Side-chain substitutions in a nanobody designed against a Sporosarcina protein

Target sequence: MENLKGFGKPLPKEYFSGDTFQHFQRIAKDAGYKPHWLKLQHEIFALVQKIDEDSLNEERAELEKRVETVNEKIAEHNKHCPPPMLKGRISLETLDRAKEIWK

Starting nanobody: DVQLQESGGGSVQAGGSLTLSCTASGLIYSIYLMGWYRQAPGKERELIATILTPRVIDYKDSVQGRFIITRDNTGDNTKSTVTLQMNRLKPEDTAVYYCNTANLDTMLMTWGQGTRVTVSS

Co-folded model of the target and the binder:
């Protein structure tokens, strides 16, 4: 026999992902809201694209310095982002994959 | 830590109304989306309504026009009270209803204990 008022145990805390993440992103967009870690993601993506665009016109040593600057910003992103949004460092050998991951 | 207190469940005949209430406390300086989920026996938990501001509200199609979510925050934004006015209730609305917060900065969700709603024919 069920209780007149239903009580269950509190559900565990959890990070939202999948369909819930997409739904809440739409709500945030409608409200004009952009979290700090998402701003950093956009900045990192733009920098990766620029390094890729410049790769034929700069020496490798200079491109590697720019990659290291991006990796410092990735470390900052990872300090602020939710755990599901953690992303790895980049290298000149992985720029195509980096453009997909950081998009 | 965010804490949620729910109330307002119970039994009602089809066509009736119930109001669920949820008070969230321990809110920090962050953006919280408040919402209601429900879970019927043998089914997955489903999102039925969310509210960020009085102008940013979303409903699942099956409750649109029958359910009304509202939200009122304290002036210091450490507490939020969310209500769900459920009108024209149907037997299909029978479920355990869960209040939920989603922190849009951290993606962390916190859940209430649930309150049972039973709608009889």
């Amino acid at each position: 026999m069920e209780n007149l008022k239903g009580f269950g145990k509190p559900l565990p805390k959890e990070y939202f992902s999948g369909d819930t993440f997409q739904h809440f992103q739409r709500i945030a967009k409608d409200a004009g809201y952009k979290p700090h870690w998402l701003k950093l993601q956009h900045e990192i993506f733009a920098l990766v694209q620029k390094i890729d665009e410049d790769s034929l016109n700069e020496e490798r040593a200079e491109l590697e310095k720019r990659v290291e600057t991006v990796n410092e910003k990735i470390a900052e992103h990872n300090k602020h982002c939710p755990p599901p949004m953690l992303k790895g460092r980049i290298s000149l050998e992985t720029l195509d994959r980096a453009k997909e991951i950081w998009k | 830590d965010v804490q949620l207190q729910e109330s307002g469940g119970g039994s009602v005949q089809a066509g009736g109304s119930l109001t669920l209430s949820c008070t969230a406390s321990g809110l920090i300086y962050s953006i919280y989306l408040m919402g209601w989920y429900r879970q019927a026996p043998g089914k997955e938990r489903e999102l039925i309504a969310t509210i960020l501001t009085p102008r940013v509200i979303d409903y699942k199609d099956s409750v649109q026009g029958r359910f009304i979510i509202t939200r009122d925050n304290t002036g210091d934004n450490t507490k939020s009270t969310v209500t769900l006015q459920m009108n024209r209730l149907k037997p299909e609305d029978t479920a355990v209803y869960y209040c939920n917060t989603a922190n849009l900065d951290t993606m962390l969700m916190t859940w209430g204990q649930g309150t049972r709603v039973t709608v009889s024919s």

The target is a DnaJ homologue subfamily C member 28 conserved domain-containing protein from Sporosarcina, possibly just one domain of it. The structures are predicted, and every binding outcome is computed from them rather than measured. Numbering runs sequentially along each chain, with no antibody scheme.

In the starting model, the nanobody's CDR3 lies along a target loop, pairing backbone to backbone with Glu14 and Phe16, and also reaches the target's Phe21, Tyr33, Trp37, Pro82 and Met85. CDR1 and CDR2 meet a target helix bearing His23, Phe24 and Ile27, while the framework covers the target's Pro10 and Leu11. Every substitution is in the nanobody and is made on the current lead, initially the starting design.

With aspartate in place of Ile31 and glutamate in place of Asp105, predicted binding goes down. Ile31, in CDR1, rests against the target's Tyr33, while Asp105, in CDR3, hydrogen-bonds to that tyrosine and makes a backbone hydrogen bond with target Trp37. The variant has no reliable modelled position, so either the new charge or the longer acid could be responsible.

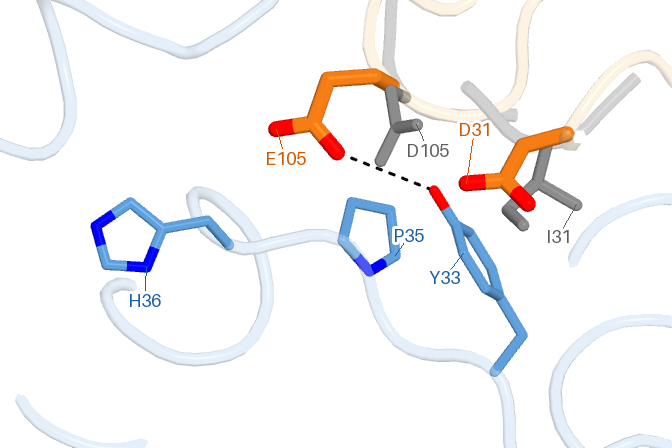
Aspartate at 31 and glutamate at 105 near target Tyr33, Pro35 and His36, with old side chains gray, new ones orange and target residues blue. The close-ups each come from a single predicted structure, whose polar contacts are dashed; some don't hold up in repeat predictions, and the text doesn't count them.

Relative to the current lead, a variant with phenylalanine in place of Met107 and glutamine in place of Met109 is predicted to bind worse. These CDR3 methionines supply the backbone pairing, and Met107 sits in a hydrophobic pocket formed by the target's Phe16, Phe21, Trp37, Pro82 and Met85. No convincing complex forms; the rigid ring or the polar amide may be to blame.

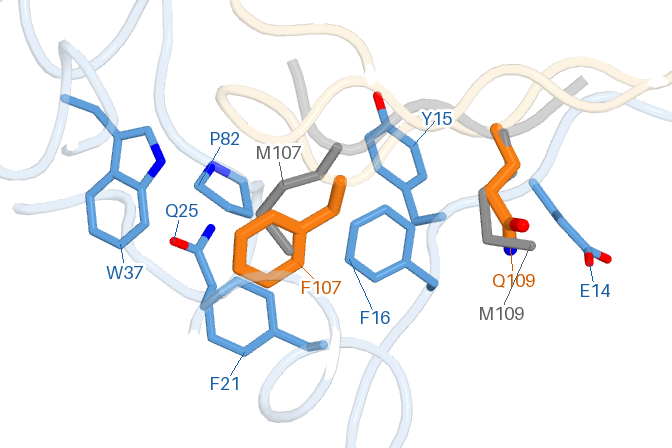
Phenylalanine at 107 and glutamine at 109 with target Glu14, Phe16, Phe21 and Trp37.

With valine in place of Leu104 and threonine in place of Leu108, the computed affinity falls. In CDR3, Leu104 touches the target's Phe16 and Tyr33, and Leu108 lies on its Lys13 and Tyr15. Both replacements are shorter and might not reach those partners, though the variant's placement is too uncertain to tell.

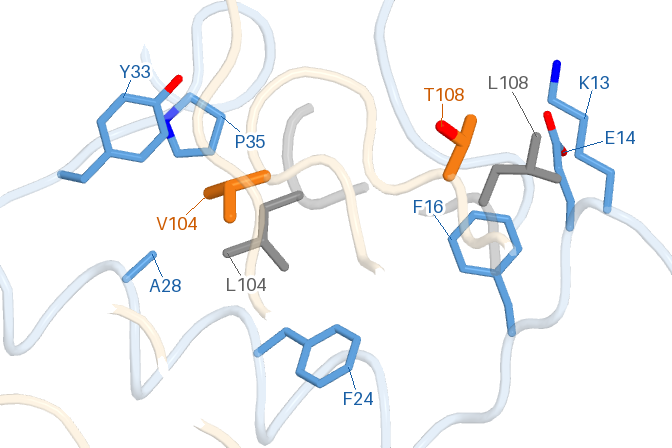
Valine at 104 and threonine at 108 with target Lys13, Phe16 and Tyr33.

Put phenylalanine in place of Met107 and histidine in place of Met109, and modelled binding goes down. Two flexible chains become rings, one at the pocket and one against the target's Glu14 and Phe16. The binding position is again unresolved. The shared phenylalanine is a suspect, but neither pair isolates it.

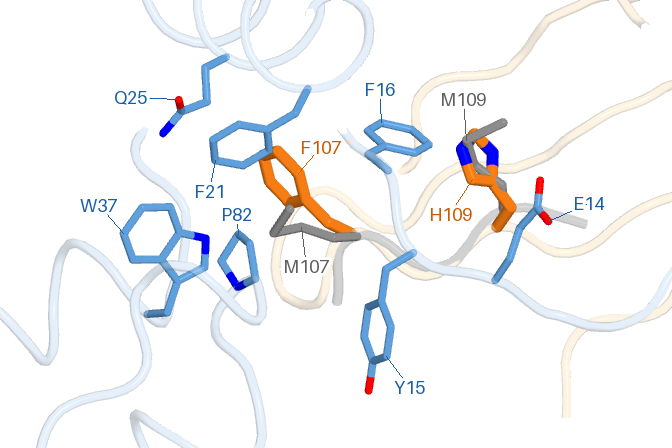
Phenylalanine at 107 and histidine at 109 with target Glu14, Phe16, Phe21 and Trp37.

Compared with the current lead, isoleucine in place of Met107 is expected to bind better. It keeps the backbone bond to the target's Phe16 and all of methionine's pocket partners, and adds target Tyr15. A compact, branched hydrocarbon presumably fits well here and has less flexibility to lose on binding. This variant becomes the current lead.

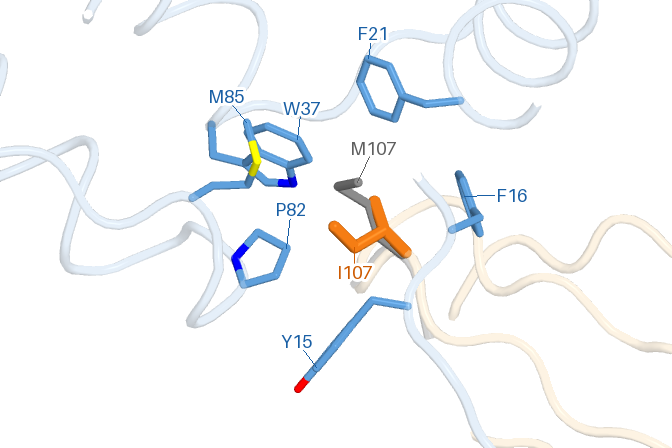
Isoleucine at 107 among target Tyr15, Phe16, Phe21, Trp37, Pro82 and Met85.

With asparagine in place of Ile31 and phenylalanine in place of Leu52, predicted affinity rises. Asn31 keeps the contact with target Tyr33. In CDR2, Leu52 only grazes the target's Ile27 and Ala31, whereas the phenylalanine settles onto its Ala28, Ala31 and Tyr33. Small alanines plausibly leave room for a broad ring. Nanobody Thr50 and Asp58 also pick up target Ile27, and Leu104 picks up target Ala28. The credit cannot be divided, and both substitutions carry forward.

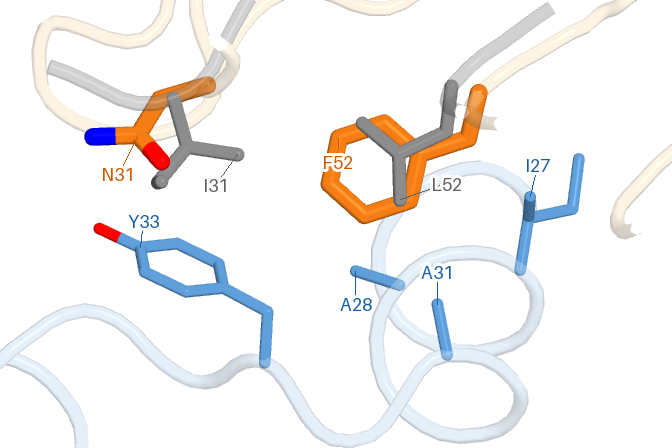
Phenylalanine at 52 and asparagine at 31 with target Ile27, Ala28, Ala31 and Tyr33.

When glutamate goes in place of Met109, predicted binding drops sharply. The methionine now lies against the target's Glu14, Phe16 and Phe24, and the variant finds no dependable fit. A carboxylate is probably costly to bury against aromatic rings, and it may also repel Glu14.

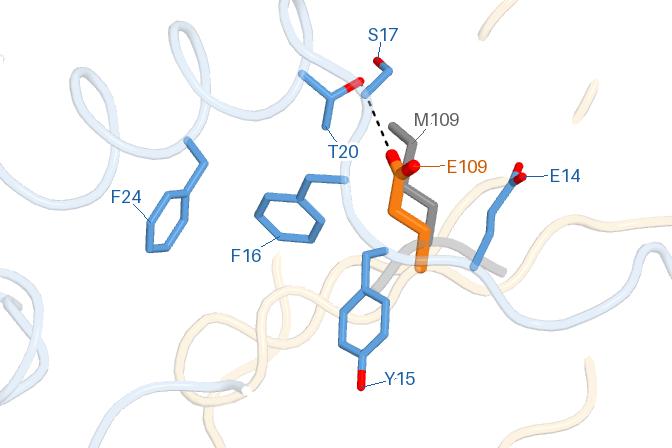
Glutamate at 109 near target Glu14, Phe16 and Phe24.

Relative to the current lead, phenylalanine in place of Ile107 is predicted to bind far worse. The backbone bond survives, but the ring gives up the target's Tyr15, Pro84 and Met85, all of which isoleucine touches in the current lead. Nanobody Phe52, Asp58 and Met109 lose contacts with the target helix, although the framework gains some on the loop. The ring seems to be the wrong shape for this pocket.

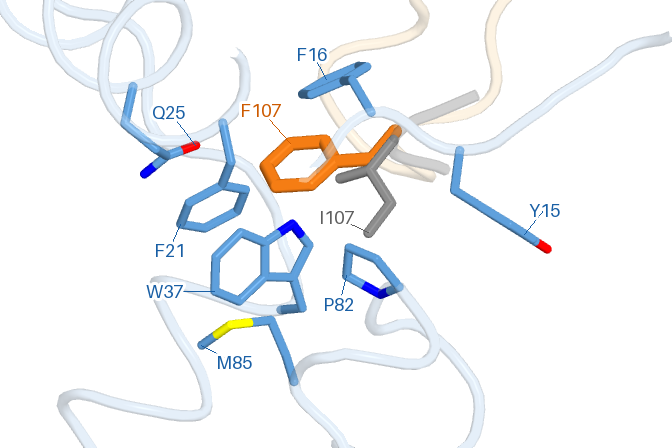
Phenylalanine at 107 among target Tyr15, Phe16, Phe21, Trp37, Pro82 and Met85.

With methionine in place of Phe52 and lysine in place of Met109, modelled affinity falls steeply, and the nanobody cannot be placed with confidence. The variant removes the ring from the target's Ala28, Ala31 and Tyr33 and brings a charge to its Phe16 and Phe24. Either could hurt, and any attraction between lysine and target Glu14 does not rescue the pair.

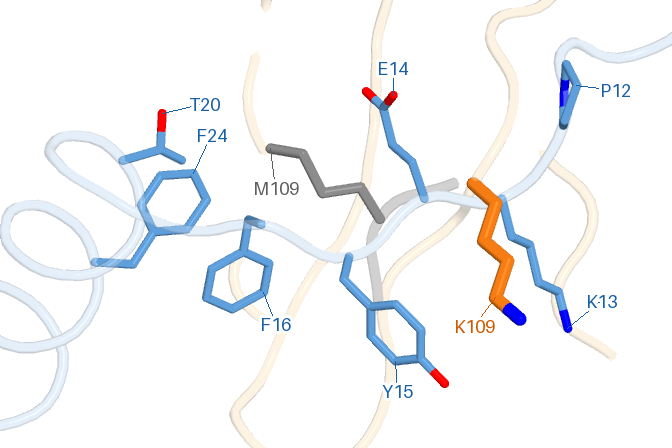
Lysine at 109 near target Glu14, Phe16 and Phe24, with the variant laid onto the earlier design's pose.

With isoleucine in place of Leu104, predicted binding stays about where it is. The isomer keeps the target's Ala28 and Tyr33 and adds its Phe24 and Pro35, while nanobody Trp111 loses a hydrogen bond to target Glu14. Either hydrocarbon apparently suits this spot, and the current lead keeps leucine.

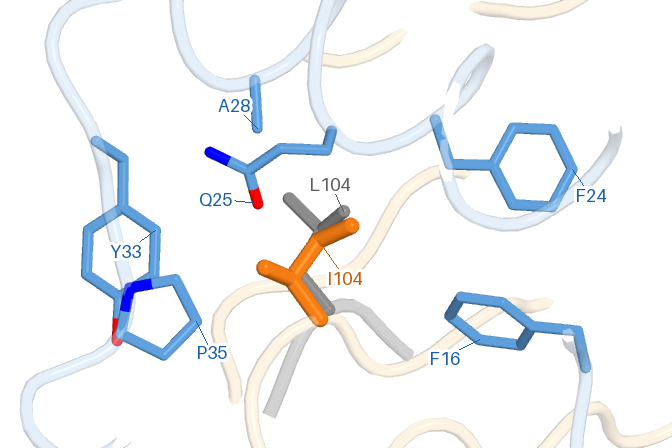
Isoleucine at 104 with target Phe24, Ala28, Tyr33 and Pro35.

Against the current lead, histidine in place of Asp105 is expected to bind much worse. Aspartate makes the hydrogen bonds to the target's Tyr33 and Trp37, and without it no trustworthy arrangement emerges. A carboxylate is a good acceptor for a tyrosine hydroxyl, and a bulkier, mostly neutral ring probably cannot reproduce that geometry.

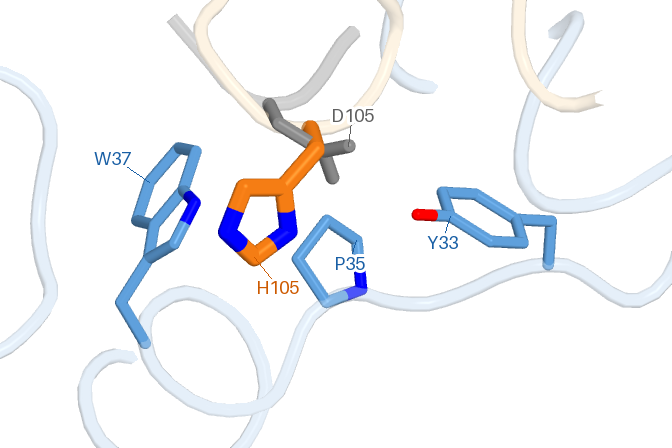
Histidine at 105 near target Tyr33, Pro35 and Trp37.

With histidine in place of Phe52, computed affinity falls a long way. The smaller, more polar ring holds on to the target's Ala31 but loses its Ala28 and Tyr33, and gains elsewhere do not compensate. This suggests the patch needs phenylalanine's size and hydrophobicity, beyond simply a flat ring.

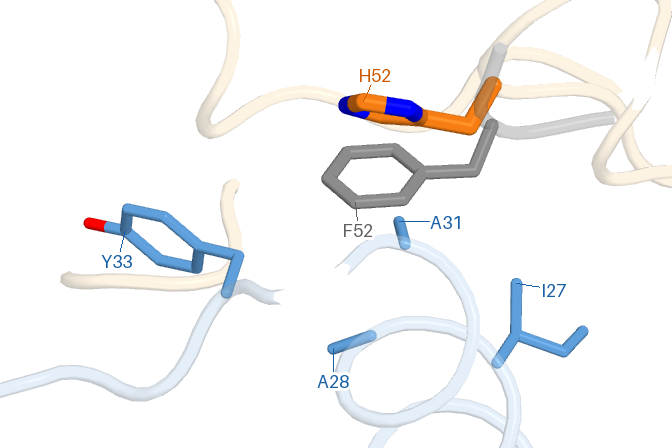
Histidine at 52 with target Ile27, Ala28, Ala31 and Tyr33.

With phenylalanine in place of Val56 and aspartate in place of Thr110, predicted binding goes up. In CDR2, valine touches the target's Ile27 and Ala31, while the ring covers its Asp30 and Ala31. In CDR3, threonine hardly reaches target Lys13, but aspartate forms a salt bridge with it. Nanobody Arg45 also gains a salt bridge to target Glu14, and Gly112 a backbone bond to target Leu11. Helix coverage and charge pairing could each contribute, and both substitutions join the current lead.

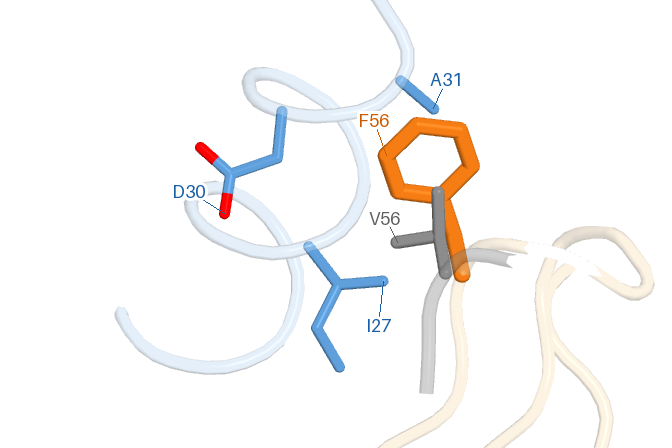
Phenylalanine at 56 with target Ile27, Asp30 and Ala31.

Relative to the current lead, tyrosine in place of Leu104 with glutamate in place of Asp105 is predicted to bind far worse. Tyrosine adds the target's Phe16, Phe21 and Pro35 and hydrogen-bonds to its Gln25, while glutamate keeps aspartate's hydrogen bonds. Those local contacts do not explain the drop. Nanobody Leu47 loses target Phe24 and Asp58 loses its hydrogen bond to target His23, so the added bulk may shift the binder on the helix.

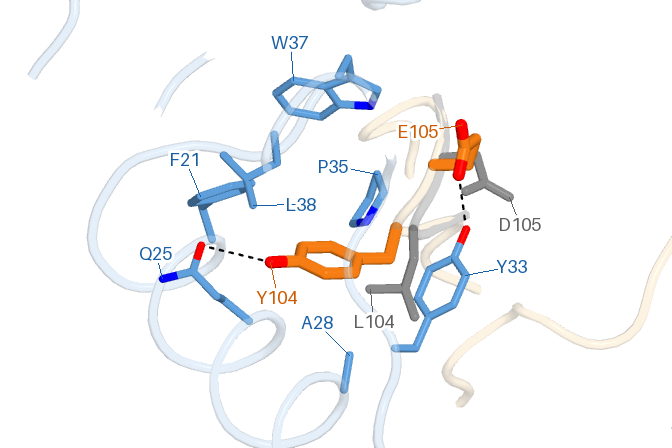
Tyrosine at 104 and glutamate at 105 with target Phe21, Gln25, Tyr33, Pro35 and Trp37.

With valine in place of Ala102 and arginine in place of Leu108, expected affinity falls sharply, and the model offers no credible docking. Ala102, in CDR3, sits against the target's Phe16 and Phe24, where a branched chain may be crowded. Arginine could also be repelled by target Lys13.

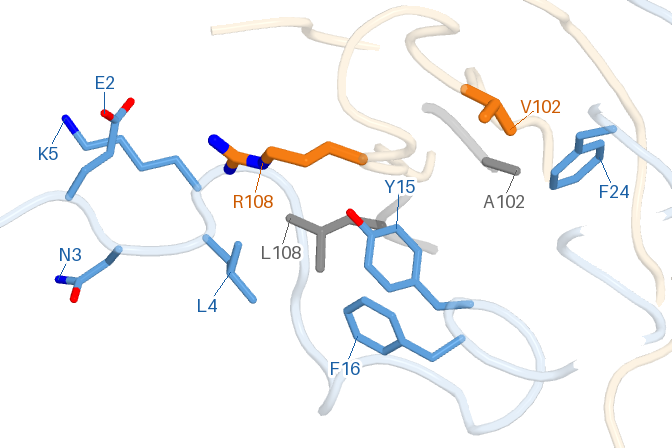
Arginine at 108 and valine at 102 with target Tyr15, Phe16 and Phe24.

Put threonine in place of both Phe56 and Ile107, and predicted binding goes down heavily. Thr56 trades the target's Asp30 for Ile27, much like the earlier valine. Thr107 keeps the backbone bond and the target's Phe16 and Phe21 but loses the rest of the pocket, including Trp37. An underfilled pocket is a likely cause, though this pair does not isolate it.

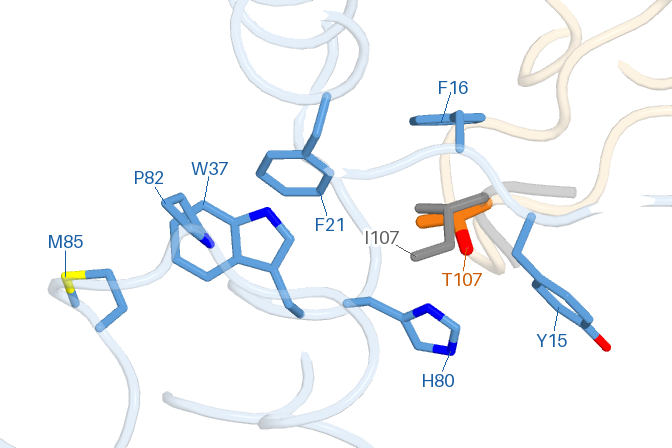
Threonine at 107 with target Phe16, Phe21, Trp37, Pro82 and Met85.

Compared with the current lead, asparagine in place of Ala102 with glutamate in place of Asp110 is modelled to bind worse. Asparagine still touches the target's Phe16 and Phe24, but brings a polar amide to those rings. Glutamate stays against target Lys13 yet loses the salt bridge, and nanobody Gly112 loses its bond to target Leu11. The acid's length may matter as well as its charge.

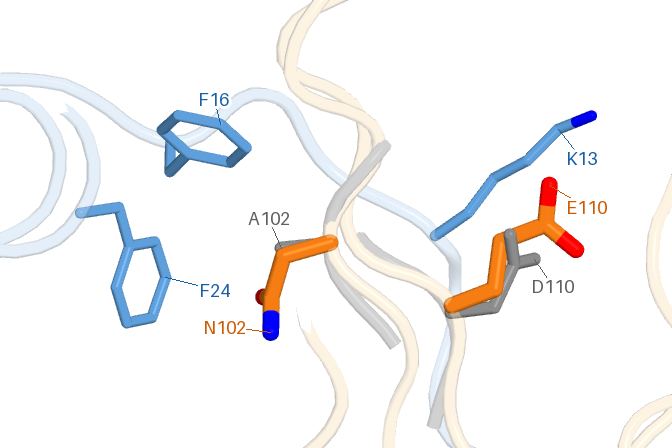
Asparagine at 102 and glutamate at 110 with target Lys13, Phe16 and Phe24.

With histidine in place of Thr106 and glutamine in place of Leu108, predicted affinity falls a great deal. Both residues at CDR3 position 106 merely brush the target's Tyr15 and Pro82, and glutamine keeps leucine's partners, target Lys13 and Tyr15. The contacts offer little explanation, although an amide covers a tyrosine less favorably than a hydrocarbon does.

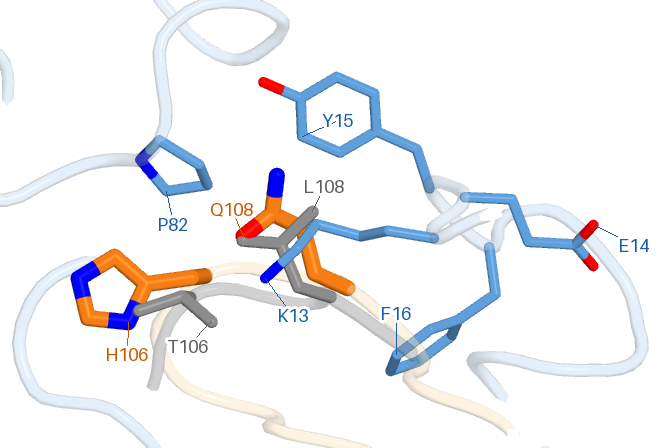
Glutamine at 108 and histidine at 106 with target Lys13, Tyr15 and Pro82.

With phenylalanine in place of Ile107 and tyrosine in place of Leu108, computed binding drops steeply. Tyrosine retains the target's Lys13 and Tyr15, while phenylalanine again misses its Pro84 and Met85. Since phenylalanine alone already brings a large predicted loss, this says little about the tyrosine.

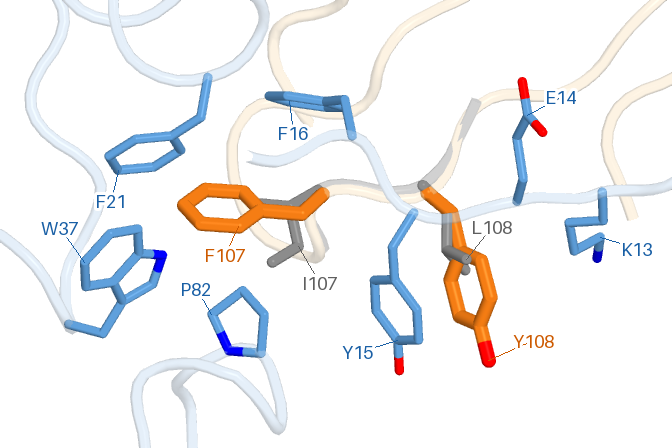
Phenylalanine at 107 and tyrosine at 108 with target Lys13, Tyr15, Phe16, Phe21 and Trp37.

The best design overall carries Asn31, Phe52, Phe56, Ile107 and Asp110. It is predicted to bind far better than the start, with moderate confidence in the modelled interface.

Final nanobody: DVQLQESGGGSVQAGGSLTLSCTASGLIYSNYLMGWYRQAPGKERELIATIFTPRFIDYKDSVQGRFIITRDNTGDNTKSTVTLQMNRLKPEDTAVYYCNTANLDTILMDWGQGTRVTVSS

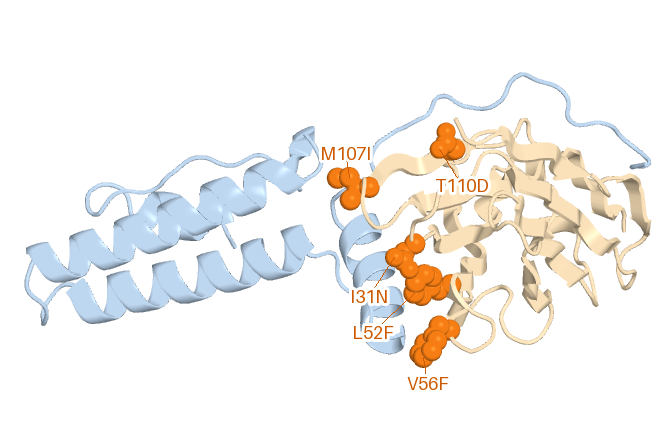
The whole final complex, with the target pale blue, the nanobody pale orange and the side chains that differ from the start as orange spheres.

The predictions favor a binder whose CDR3 pairs with the target's backbone at Glu14 and Phe16 and fills the pocket around its Phe21, Trp37 and Met85. Single substitutions give the firmest guidance: isoleucine at binder position 107, phenylalanine at 52 over the helix alanines, methionine at 109 against target Phe16, aspartate at 105 for target Tyr33, and either leucine or isoleucine at 104.

Paired substitutions more tentatively favor phenylalanine at binder position 56, aspartate at 110 facing target Lys13, a small alanine at 102 and leucine at 108, with asparagine acceptable at 31. The predictions argue against phenylalanine at 107, histidine at 52 or 105, and glutamate at 109, and every variant with another polar residue at 109 also fares worse. Fit appears to matter more than bulk, since larger side chains can add contacts while predicted binding falls.